Student: The target is a heme-binding protein from Hyphomicrobiales: MTLTLADANRVIAGAIEKAEQIGARMNIAVCDAGGRLLAFQRMDGAMWAGSFGSQGKAMASAAFGRPSGDLTPRADHPTLRGIAAAEGNHMFYGQGAVPIFRQGVLIGACGVGGGSAQEDEDCARAGVEKL

The starting binder is an antibody Fv, numbered sequentially along each chain: VH: QVQLVQSGAEVKKPGASVKVSCKASGYSLTSKPIHWVRQAPGQGLEWMGRIYPFYNMQKYAPRLQDRVTMTRDTSTSTVYMELSSLRSEDTAVYYCARLDLFFPNYWGQGTTVTVSS VL: DVVMTQSPLSLPVTLGQPASISCKSSQSVYSEYFGQLLNWFQQRPGQSPRRLIYEASSRDSGVPDRFSGSGSGTDFTLKISRVEAEDVGVYYCMQSRKDPPTFGQGTRLEIK

Modelled complex:
């Protein structure tokens, strides 16, 4: 019951398909339940800064088992800041990532960066839907 | 604007089942859960369970888990709660609600279910 | 299950005067990650419930500032600084720290 590279690539392809439908250039990251990167793709023309956003949001989503946007209201609370610092300051508590579940078990997350916050999350969700 | 619109009132006999619908408008069903809460006449609120419609994952109150089923139809943005083996004590108003920790909550208008012989 | 105990259960109040409702939980509702997972709901006569307060003290959008929440751990309070006629209804606290989420018994606020 683990997220495979083949699974991760299927998610990314779905996210890219959605990004193309809405005319957006995205960075897409998929990590496992431990927040470790499995796969990443940057669409041609997407700004590379989104590579940090997509990966960091995916990590946050996996860490809490929730859409990363759910964490934004508490992003500055000492506990969440302390967790991000202890992790190495790679986690981002911004909207754009959703968790991946299989049979009710968290197996990873997909994070997207490069569009608006809602566009990023929509792409992540569309990617996960392909599993 | 987000709205949750529920199906109409139902009258059932003991032993029957009831299925209440809750249609979301103003947003697509997402990874956020929809909860079901009921209120017997003159009584307080009782949590029945929740469904995460995008994932098709459910969590039920232990008291009800053998009789309650929650499903969804993403094409119509609708979730359903079905309660089987009805008893008179199941007479209540049934609410669907989106209950976020930090983001706005939304409640359906309620559906009255009456169980009588 | 976490038991939520409200007091008083009936609260007659004169218009313009303050009101205070207590809610006590049988276990801490504190989450290190999400704060005090305690909500207050208002149910006006004939209506669906409406959340007033989340995270013990944060007002929802559109909730008048005469409503305030306080407390931590197991002891919580909802206050209305000056009761208005539209405040008539039943008030519930709810914890969401542990499944199943549970509600208090309700406090019926009435104008005397």
């Amino acid at each position: 019951m683990t997220l495979t590279l083949a699974d991760a690539n299927r998610v990314i392809a779905g996210a890219i398909e959605k990004a193309e439908q809405i005319g957006a250039r995205m960075n897409i990251a998929v990590c496992d339940a431990g927040g470790r990167l499995l796969a990443f793709q940057r669409m041609d023309g997407a700004m590379w800064a989104g590579s940090f956003g997509s990966q960091g949001k995916a990590m946050a989503s996996a860490a809490f088992g929730r859409p990363s946007g759910d964490l934004t209201p508490r992003a500055d609370h000492p506990t969440l800041r302390g967790i991000a610092a202890a992790e190495g300051n790679h986690m981002f508590y911004g909207q754009g990532a959703v968790p991946i579940f299989r049979q009710g078990v968290l197996i990873g997350a997909c994070g997207v960066g490069g569009g608006s916050a809602q566009e990023d999350e929509d792409c992540a969700r569309a990617g996960v839907e392909k599993l | 604007q987000v709205q949750l619109v529920q199906s109409g009132a139902e009258v059932k006999k003991p032993g029957a089942s009831v299925k209440v619908s809750c249609k979301a408008s103003g947003y697509s069903l997402t990874s956020k859960p929809i909860h079901w809460v009921r209120q017997a006449p003159g009584q307080g609120l009782e949590w029945m369970g929740r469904i995460y419609p995008f994932y098709n994952m459910q969590k039920y109150a232990p008291r009800l888990q053998d009789r309650v089923t929650m499903t969804r139809d993403t094409s119509t943005s609708t979730v359903y709660m079905e309660l089987s083996s009805l008893r008179s004590e199941d007479t209540a108003v049934y609410y669907c609600a989106r209950l976020d920790l930090f983001f706005p909550n939304y409640w359906g208008q309620g559906t009255t279910v009456t169980v009588s012989s | 299950d976490v038991v939520m105990t409200q007091s008083p259960l009936s609260l007659p109040v004169t218009l313009g005067q303050p009101a205070s409702i207590s809610c006590k939980s049988s276990q801490s509702v504190y989450s290190e990650y999400f704060g005090q997972l305690l909500n207050w709901f208002q149910q006006r006569p004939g209506q669906s419930p409406r959340r007033l307060i989340y995270e013990a003290s944060s007002r929802d959008s559109g909730v008048p500032d005469r409503f305030s929440g306080s407390g931590s751990g197991t002891d919580f309070t909802l206050k209305i600084s000056r009761v208005e006629a539209e405040d008539v209804g039943v008030y519930y606290c709810m914890q969401s720290r542990k499944d199943p989420p549970t509600f208090g018994q309700g406090t019926r606020l009435e104008i005397k």

How does it sit on the target?

Tutor: All the structures and outcomes here come from a structural model, so they are plausible predictions that remain unmeasured. In heavy-chain CDR-H2, F54 lies against target R125, V128 and E129, while Y55 and M57 meet a strand at target F101. Heavy-chain F102 and F103, in CDR-H3, cover target P73. Light-chain Y33, in CDR-L1, rests among target F64, T79 and I83. Salt bridges join heavy-chain K32 to target D70 and light-chain E55 to target R74, while heavy-chain D100 sits near the similarly charged target D70.

Student: Heavy-chain Y55 touches target P99 and F101 and hydrogen-bonds to the P99 backbone. If Y55M were made, would binding suffer?

Tutor: Yes, binding is predicted to suffer greatly, and no reliable pose emerges. Methionine has neither the ring nor the hydroxyl, so it probably gives up both the packing and the hydrogen bond.

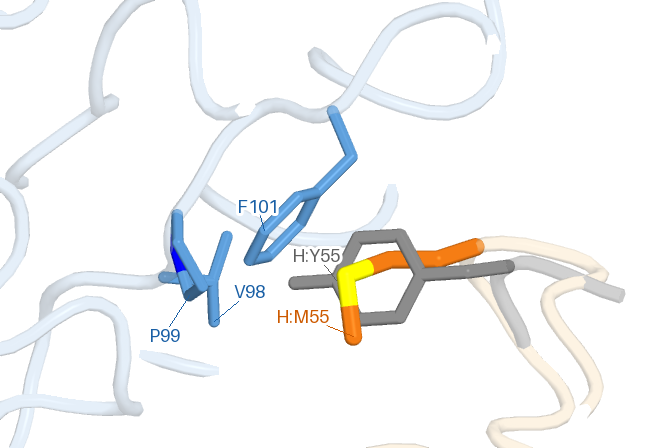
Heavy-chain Y55M beside target V98, P99 and F101, with the old side chain gray, the new one orange and target residues blue. These views use one predicted model apiece and draw its polar contacts as dashes; a bond that most other predictions lack is treated as absent in the text.

Student: Heavy-chain M57 touches target F101 and G104, and heavy-chain F102 touches target P73 and R74. Is it true that M57L+F102Y would impair recognition?

Tutor: True, predicted recognition is severely impaired. The mutant's placement is uncertain, so contacts cannot tell us which substitution is responsible.

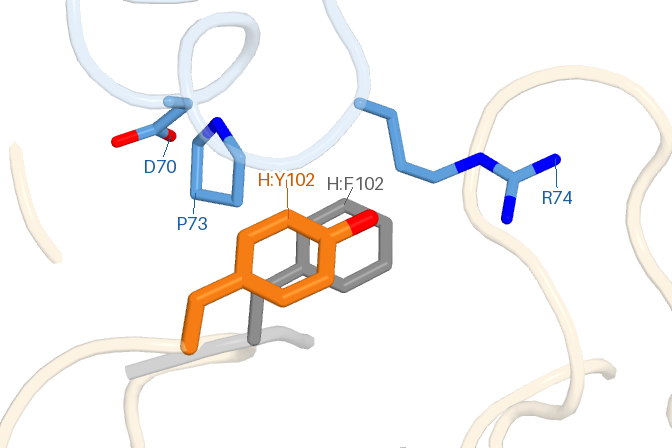
Heavy-chain F102Y with target D70, P73 and R74.

Student: Besides its packing, light-chain Y33 makes a backbone hydrogen bond with target R74, which heavy-chain F102 also touches. Assuming heavy-chain F102W + light-chain Y33H were built, would it beat the reference, our best design so far?

Tutor: Probably not; it is expected to fall short, with no dependable pose. A smaller, more polar histidine may cover target F64 and I83 poorly, though this pair cannot isolate that effect.

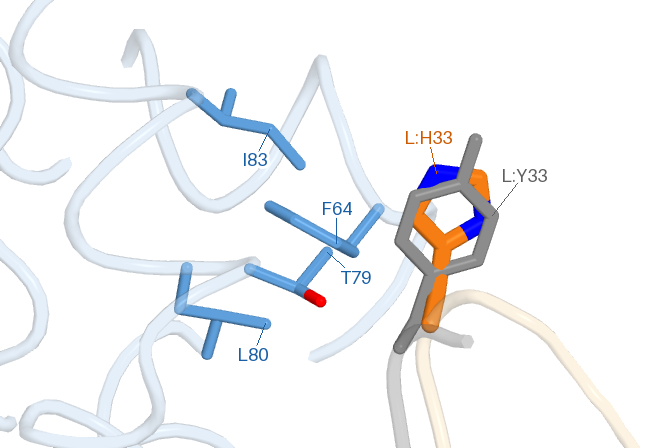
Light-chain Y33H with target F64, T79, L80 and I83.

Student: Heavy-chain F54Y + light-chain Y33R alters the rings lying on target V128 and F64, respectively. Is complex formation favoured or disfavoured?

Tutor: Strongly disfavoured in the model, which finds no convincing arrangement. Arginine brings charge to a largely nonpolar patch, and tyrosine adds a hydroxyl that may be hard to accommodate. Either could contribute.

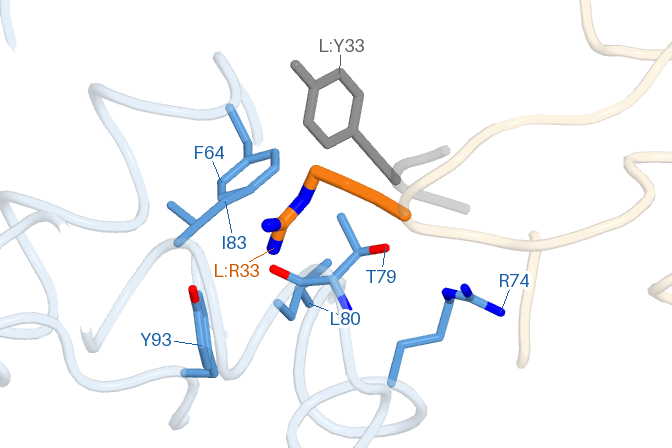
Light-chain Y33R, overlaid on the reference pose, with target F64, R74, T79, L80, I83 and Y93.

Student: Heavy-chain F103 rests on target P73. Does F103K sacrifice binding strength?

Tutor: Yes, much of the predicted strength is lost, and the binder has no settled position. Aromatic rings pack well against proline, and a flexible, charged lysine is probably a poor replacement.

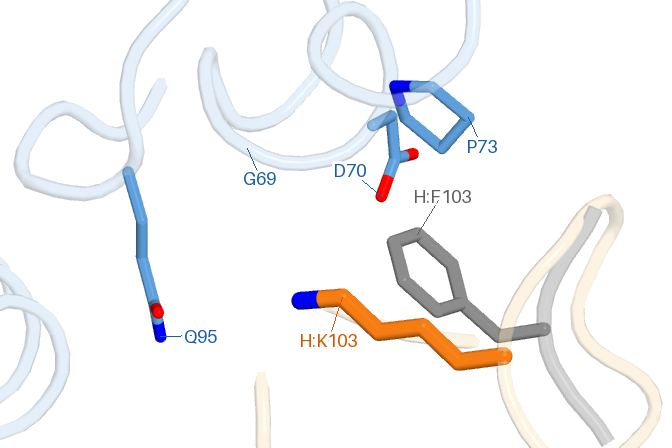
Heavy-chain F103K with target G69, D70, P73 and Q95.

Student: Heavy-chain M57I+F103L keeps nonpolar side chains at the positions touching target F101, G104 and P73. Describe the change in predicted affinity.

Tutor: Predicted affinity falls sharply, and the new contacts cannot be placed reliably. Being nonpolar is apparently insufficient, so shape likely matters at one or both positions.

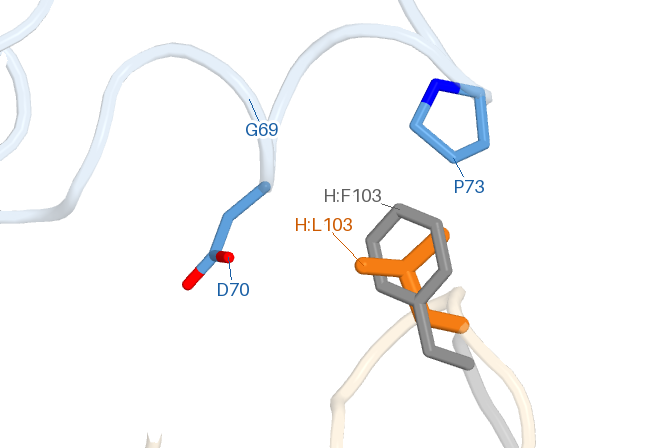
Heavy-chain F103L with target G69, D70 and P73.

Student: Heavy-chain T30, in CDR-H1, only grazes target R125. If T30I were made, would binding suffer?

Tutor: No, predicted binding actually improves, and this mutant becomes the reference. Isoleucine packs against target R125, plausibly using the hydrocarbon stretch of the arginine side chain. The close approach of heavy-chain D100 to target D70 also disappears, which may ease repulsion.

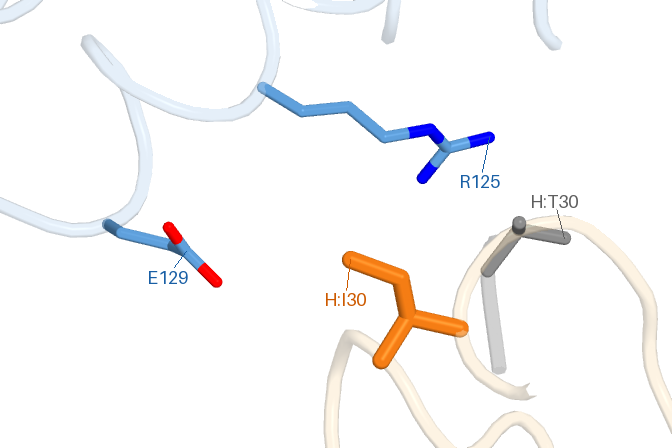
Heavy-chain T30I with target R125 and E129.

Student: Heavy-chain F103 still lies on target P73. Suppose I say F103I would impair recognition. True?

Tutor: True, modelled recognition is impaired. Isoleucine makes no consistent contact with the target, probably because its short, branched side chain cannot reach as far as the ring.

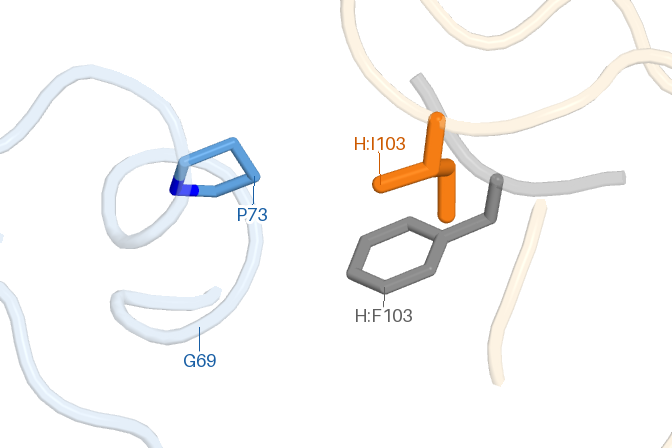
Heavy-chain F103I with target G69 and P73.

Student: In this reference, heavy-chain Y52 in CDR-H2 has no stable target contact, and heavy-chain F102 touches just target P73. Assuming Y52D+F102W were built, would it bind better than the reference?

Tutor: Most likely yes, by the prediction, and both substitutions are carried forward. Heavy-chain W102 spreads across target D70, P73 and R74, while heavy-chain D52 makes no lasting contact. The broader ring is a plausible reason, but an indirect effect of the aspartate cannot be excluded.

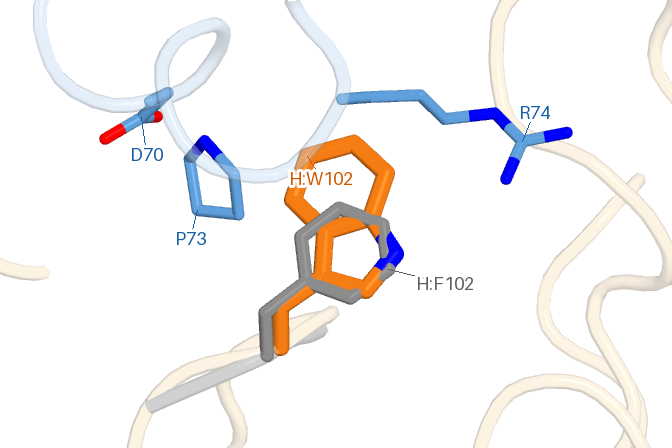
Heavy-chain F102W with target D70, P73 and R74.

Student: With that tryptophan on target D70, P73 and R74, is complex formation favoured or disfavoured by heavy-chain W102Y?

Tutor: Neither; predicted formation is about the same, and the reference keeps tryptophan. Tyrosine holds target P73 and R74 but not D70, and light-chain F34 loses target L71. Either ring seems adequate for covering this target loop.

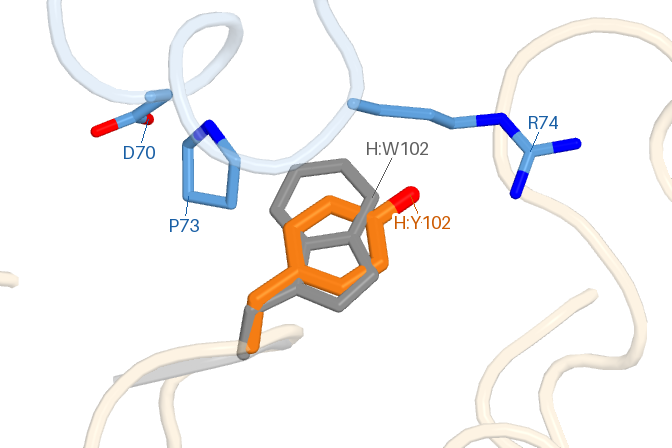
Heavy-chain W102Y with target D70, P73 and R74.

Student: Heavy-chain F103 meets target P73, and light-chain F34 now lies against target F64, R66 and L71. Does heavy-chain F103N + light-chain F34E sacrifice binding strength?

Tutor: Yes, computed strength drops steeply. The asparagine still touches target P73, and the glutamate forms a salt bridge with target R66, which heavy-chain L101 now also touches. However, light-chain E32 loses target T79, light-chain Y33 loses target F64, and heavy-chain D100 again approaches target D70. The salt bridge apparently cannot repay the combined loss of aromatic packing.

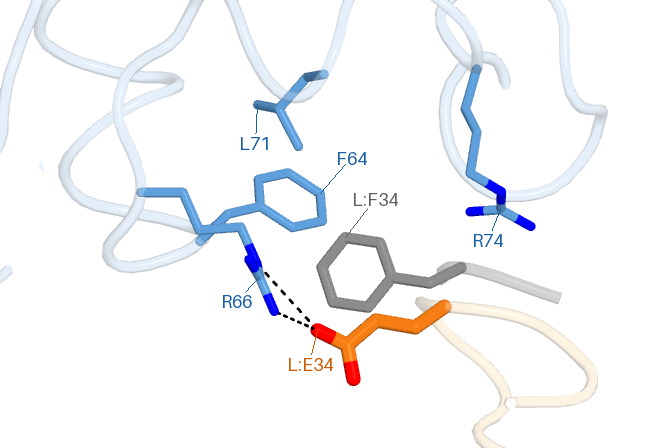
Light-chain F34E with target F64, R66, L71 and R74.

Student: Heavy-chain F54 covers target R125, V128 and E129, and heavy-chain W102 covers target D70, P73 and R74. How does predicted affinity change with F54L+W102Y?

Tutor: Predicted affinity falls a long way. Leucine keeps the same partners, but tyrosine retains only target P73. Heavy-chain K32 loses its salt bridge and sits near the positive target R125, heavy-chain F103 leaves target P73, and light-chain F34 leaves target F64. Heavy-chain I30 gains target E129, and light-chain E32 gains a backbone hydrogen bond with target R74. Since W102Y alone is about neutral, F54L is the likelier cause, perhaps because the smaller side chain shifts the whole interface.

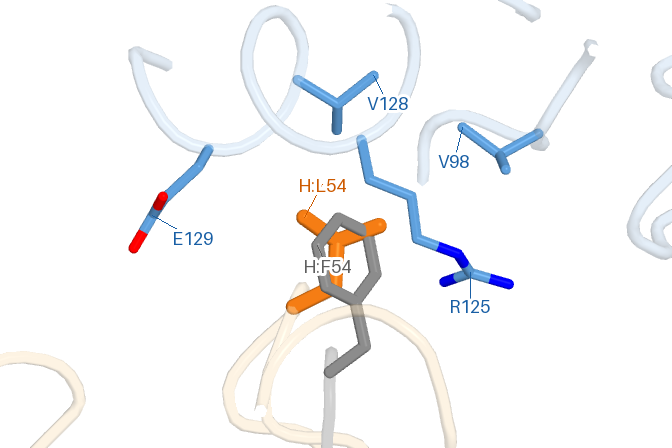
Heavy-chain F54L with target V98, R125, V128 and E129.

Student: Heavy-chain S31 just brushes target R125, while heavy-chain Y55 holds target P99 and F101. If S31Y+Y55G were made, would binding suffer?

Tutor: Yes, it is expected to suffer badly, with no trustworthy pose. Glycine removes the ring and hydroxyl, echoing heavy-chain Y55M, although the added bulk at position 31 could also hurt.

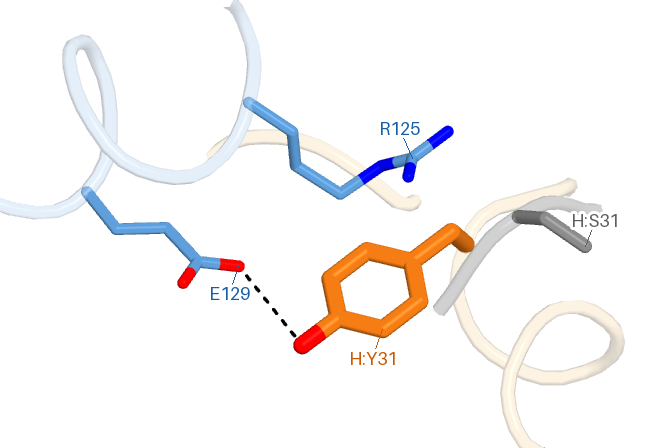
Heavy-chain S31Y with target R125 and E129.

Student: Light-chain S31 and L37, both in CDR-L1, make no consistent target contact. Would it be true to say S31D+L37H impairs recognition?

Tutor: Not true; predicted recognition improves, and this mutant becomes the reference. The aspartate only skims target R74, and the histidine has no stable target contact. Elsewhere, heavy-chain F103 gains target D70, light-chain Y33 gains target L80, and light-chain E32 makes a backbone hydrogen bond with target R74. In exchange, heavy-chain W102 loses target D70, light-chain F34 loses target F64, and light-chain E55 loses its salt bridge. The loop may settle differently, but the contacts do not clearly explain the gain or single out either substitution.

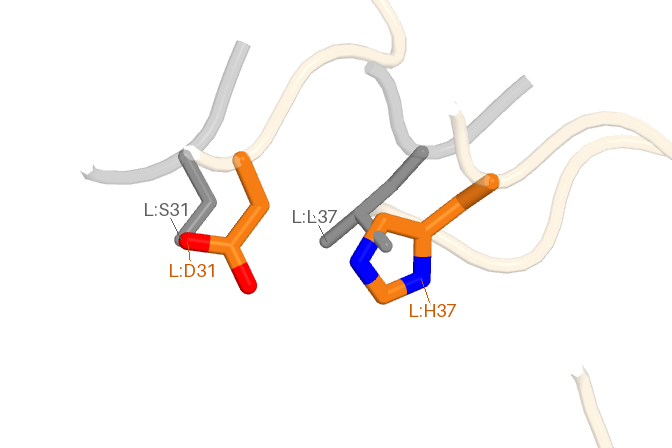
Light-chain S31D+L37H, with no target residue near enough to be drawn.

Student: Heavy-chain F54 still rests on target R125, V128 and E129. Assuming the F54V mutant were built, would it beat the reference?

Tutor: Probably not; it is predicted to fall far short, with no well-defined placement. Valine is likely too small to span this face of the target helix.

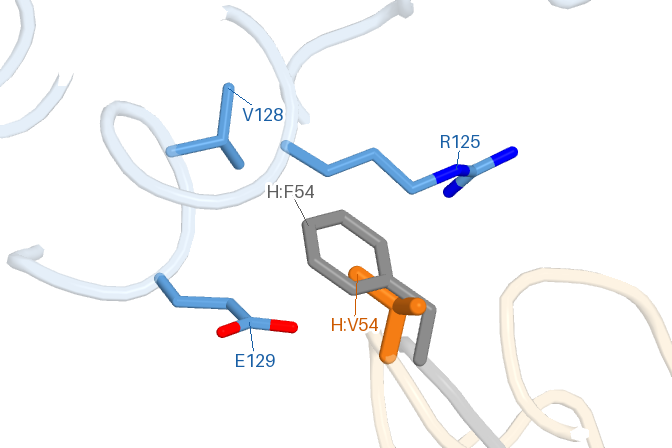
Heavy-chain F54V with target R125, V128 and E129.

Student: Heavy-chain F54R replaces that same ring on target R125, V128 and E129 with a long, charged side chain. Is complex formation favoured or disfavoured?

Tutor: Heavily disfavoured in the prediction, and the pose is unresolved. Arginine could in principle pair with target E129, but it would also bring positive charge near target R125 and probably cover V128 poorly.

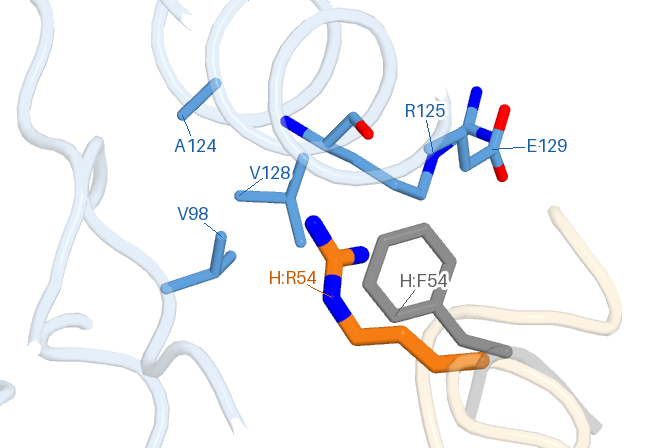
Heavy-chain F54R with target V98, A124, R125, V128 and E129.

Student: Which design comes out best overall?

Tutor: The one carrying heavy-chain T30I+Y52D+F102W and light-chain S31D+L37H. It is predicted to bind far better than the starting design, with a confidently modelled interface in which heavy-chain I30 and S31 also make backbone hydrogen bonds with target R125.

Its sequence is: VH: QVQLVQSGAEVKKPGASVKVSCKASGYSLISKPIHWVRQAPGQGLEWMGRIDPFYNMQKYAPRLQDRVTMTRDTSTSTVYMELSSLRSEDTAVYYCARLDLWFPNYWGQGTTVTVSS VL: DVVMTQSPLSLPVTLGQPASISCKSSQSVYDEYFGQHLNWFQQRPGQSPRRLIYEASSRDSGVPDRFSGSGSGTDFTLKISRVEAEDVGVYYCMQSRKDPPTFGQGTRLEIK

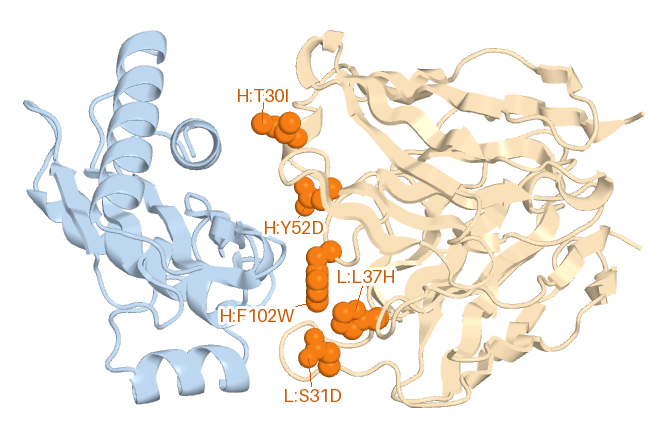
The whole final complex, with the target pale blue, the binder pale orange and the side chains that differ from the start as orange spheres.

Student: So what does this target want from a binder?

Tutor: The predictions favour aromatic rings on several separate patches. On the heavy chain, that means F54 against the target helix at R125, V128 and E129, and Y55 packing on the target strand and hydrogen-bonding to the P99 backbone. Around target P73, they favour heavy-chain F103 beside tryptophan or tyrosine at 102. Nonpolar heavy-chain I30 adds packing on target R125, and positive heavy-chain K32 pairs with target D70.

Light-chain Y33 on the patch around target F64, light-chain F34 on target R66 and L71, and heavy-chain M57 on target F101 also look worth keeping, though that evidence comes only from paired substitutions. Heavy-chain D52 and light-chain D31 and H37 accompany predicted gains with little direct contact, so their separate roles remain open.

The predictions argue against shrinking the interface rings or trading them for aliphatic or charged side chains, even where a salt bridge is available. Keeping like charges away from target D70 and R125 also seems preferable.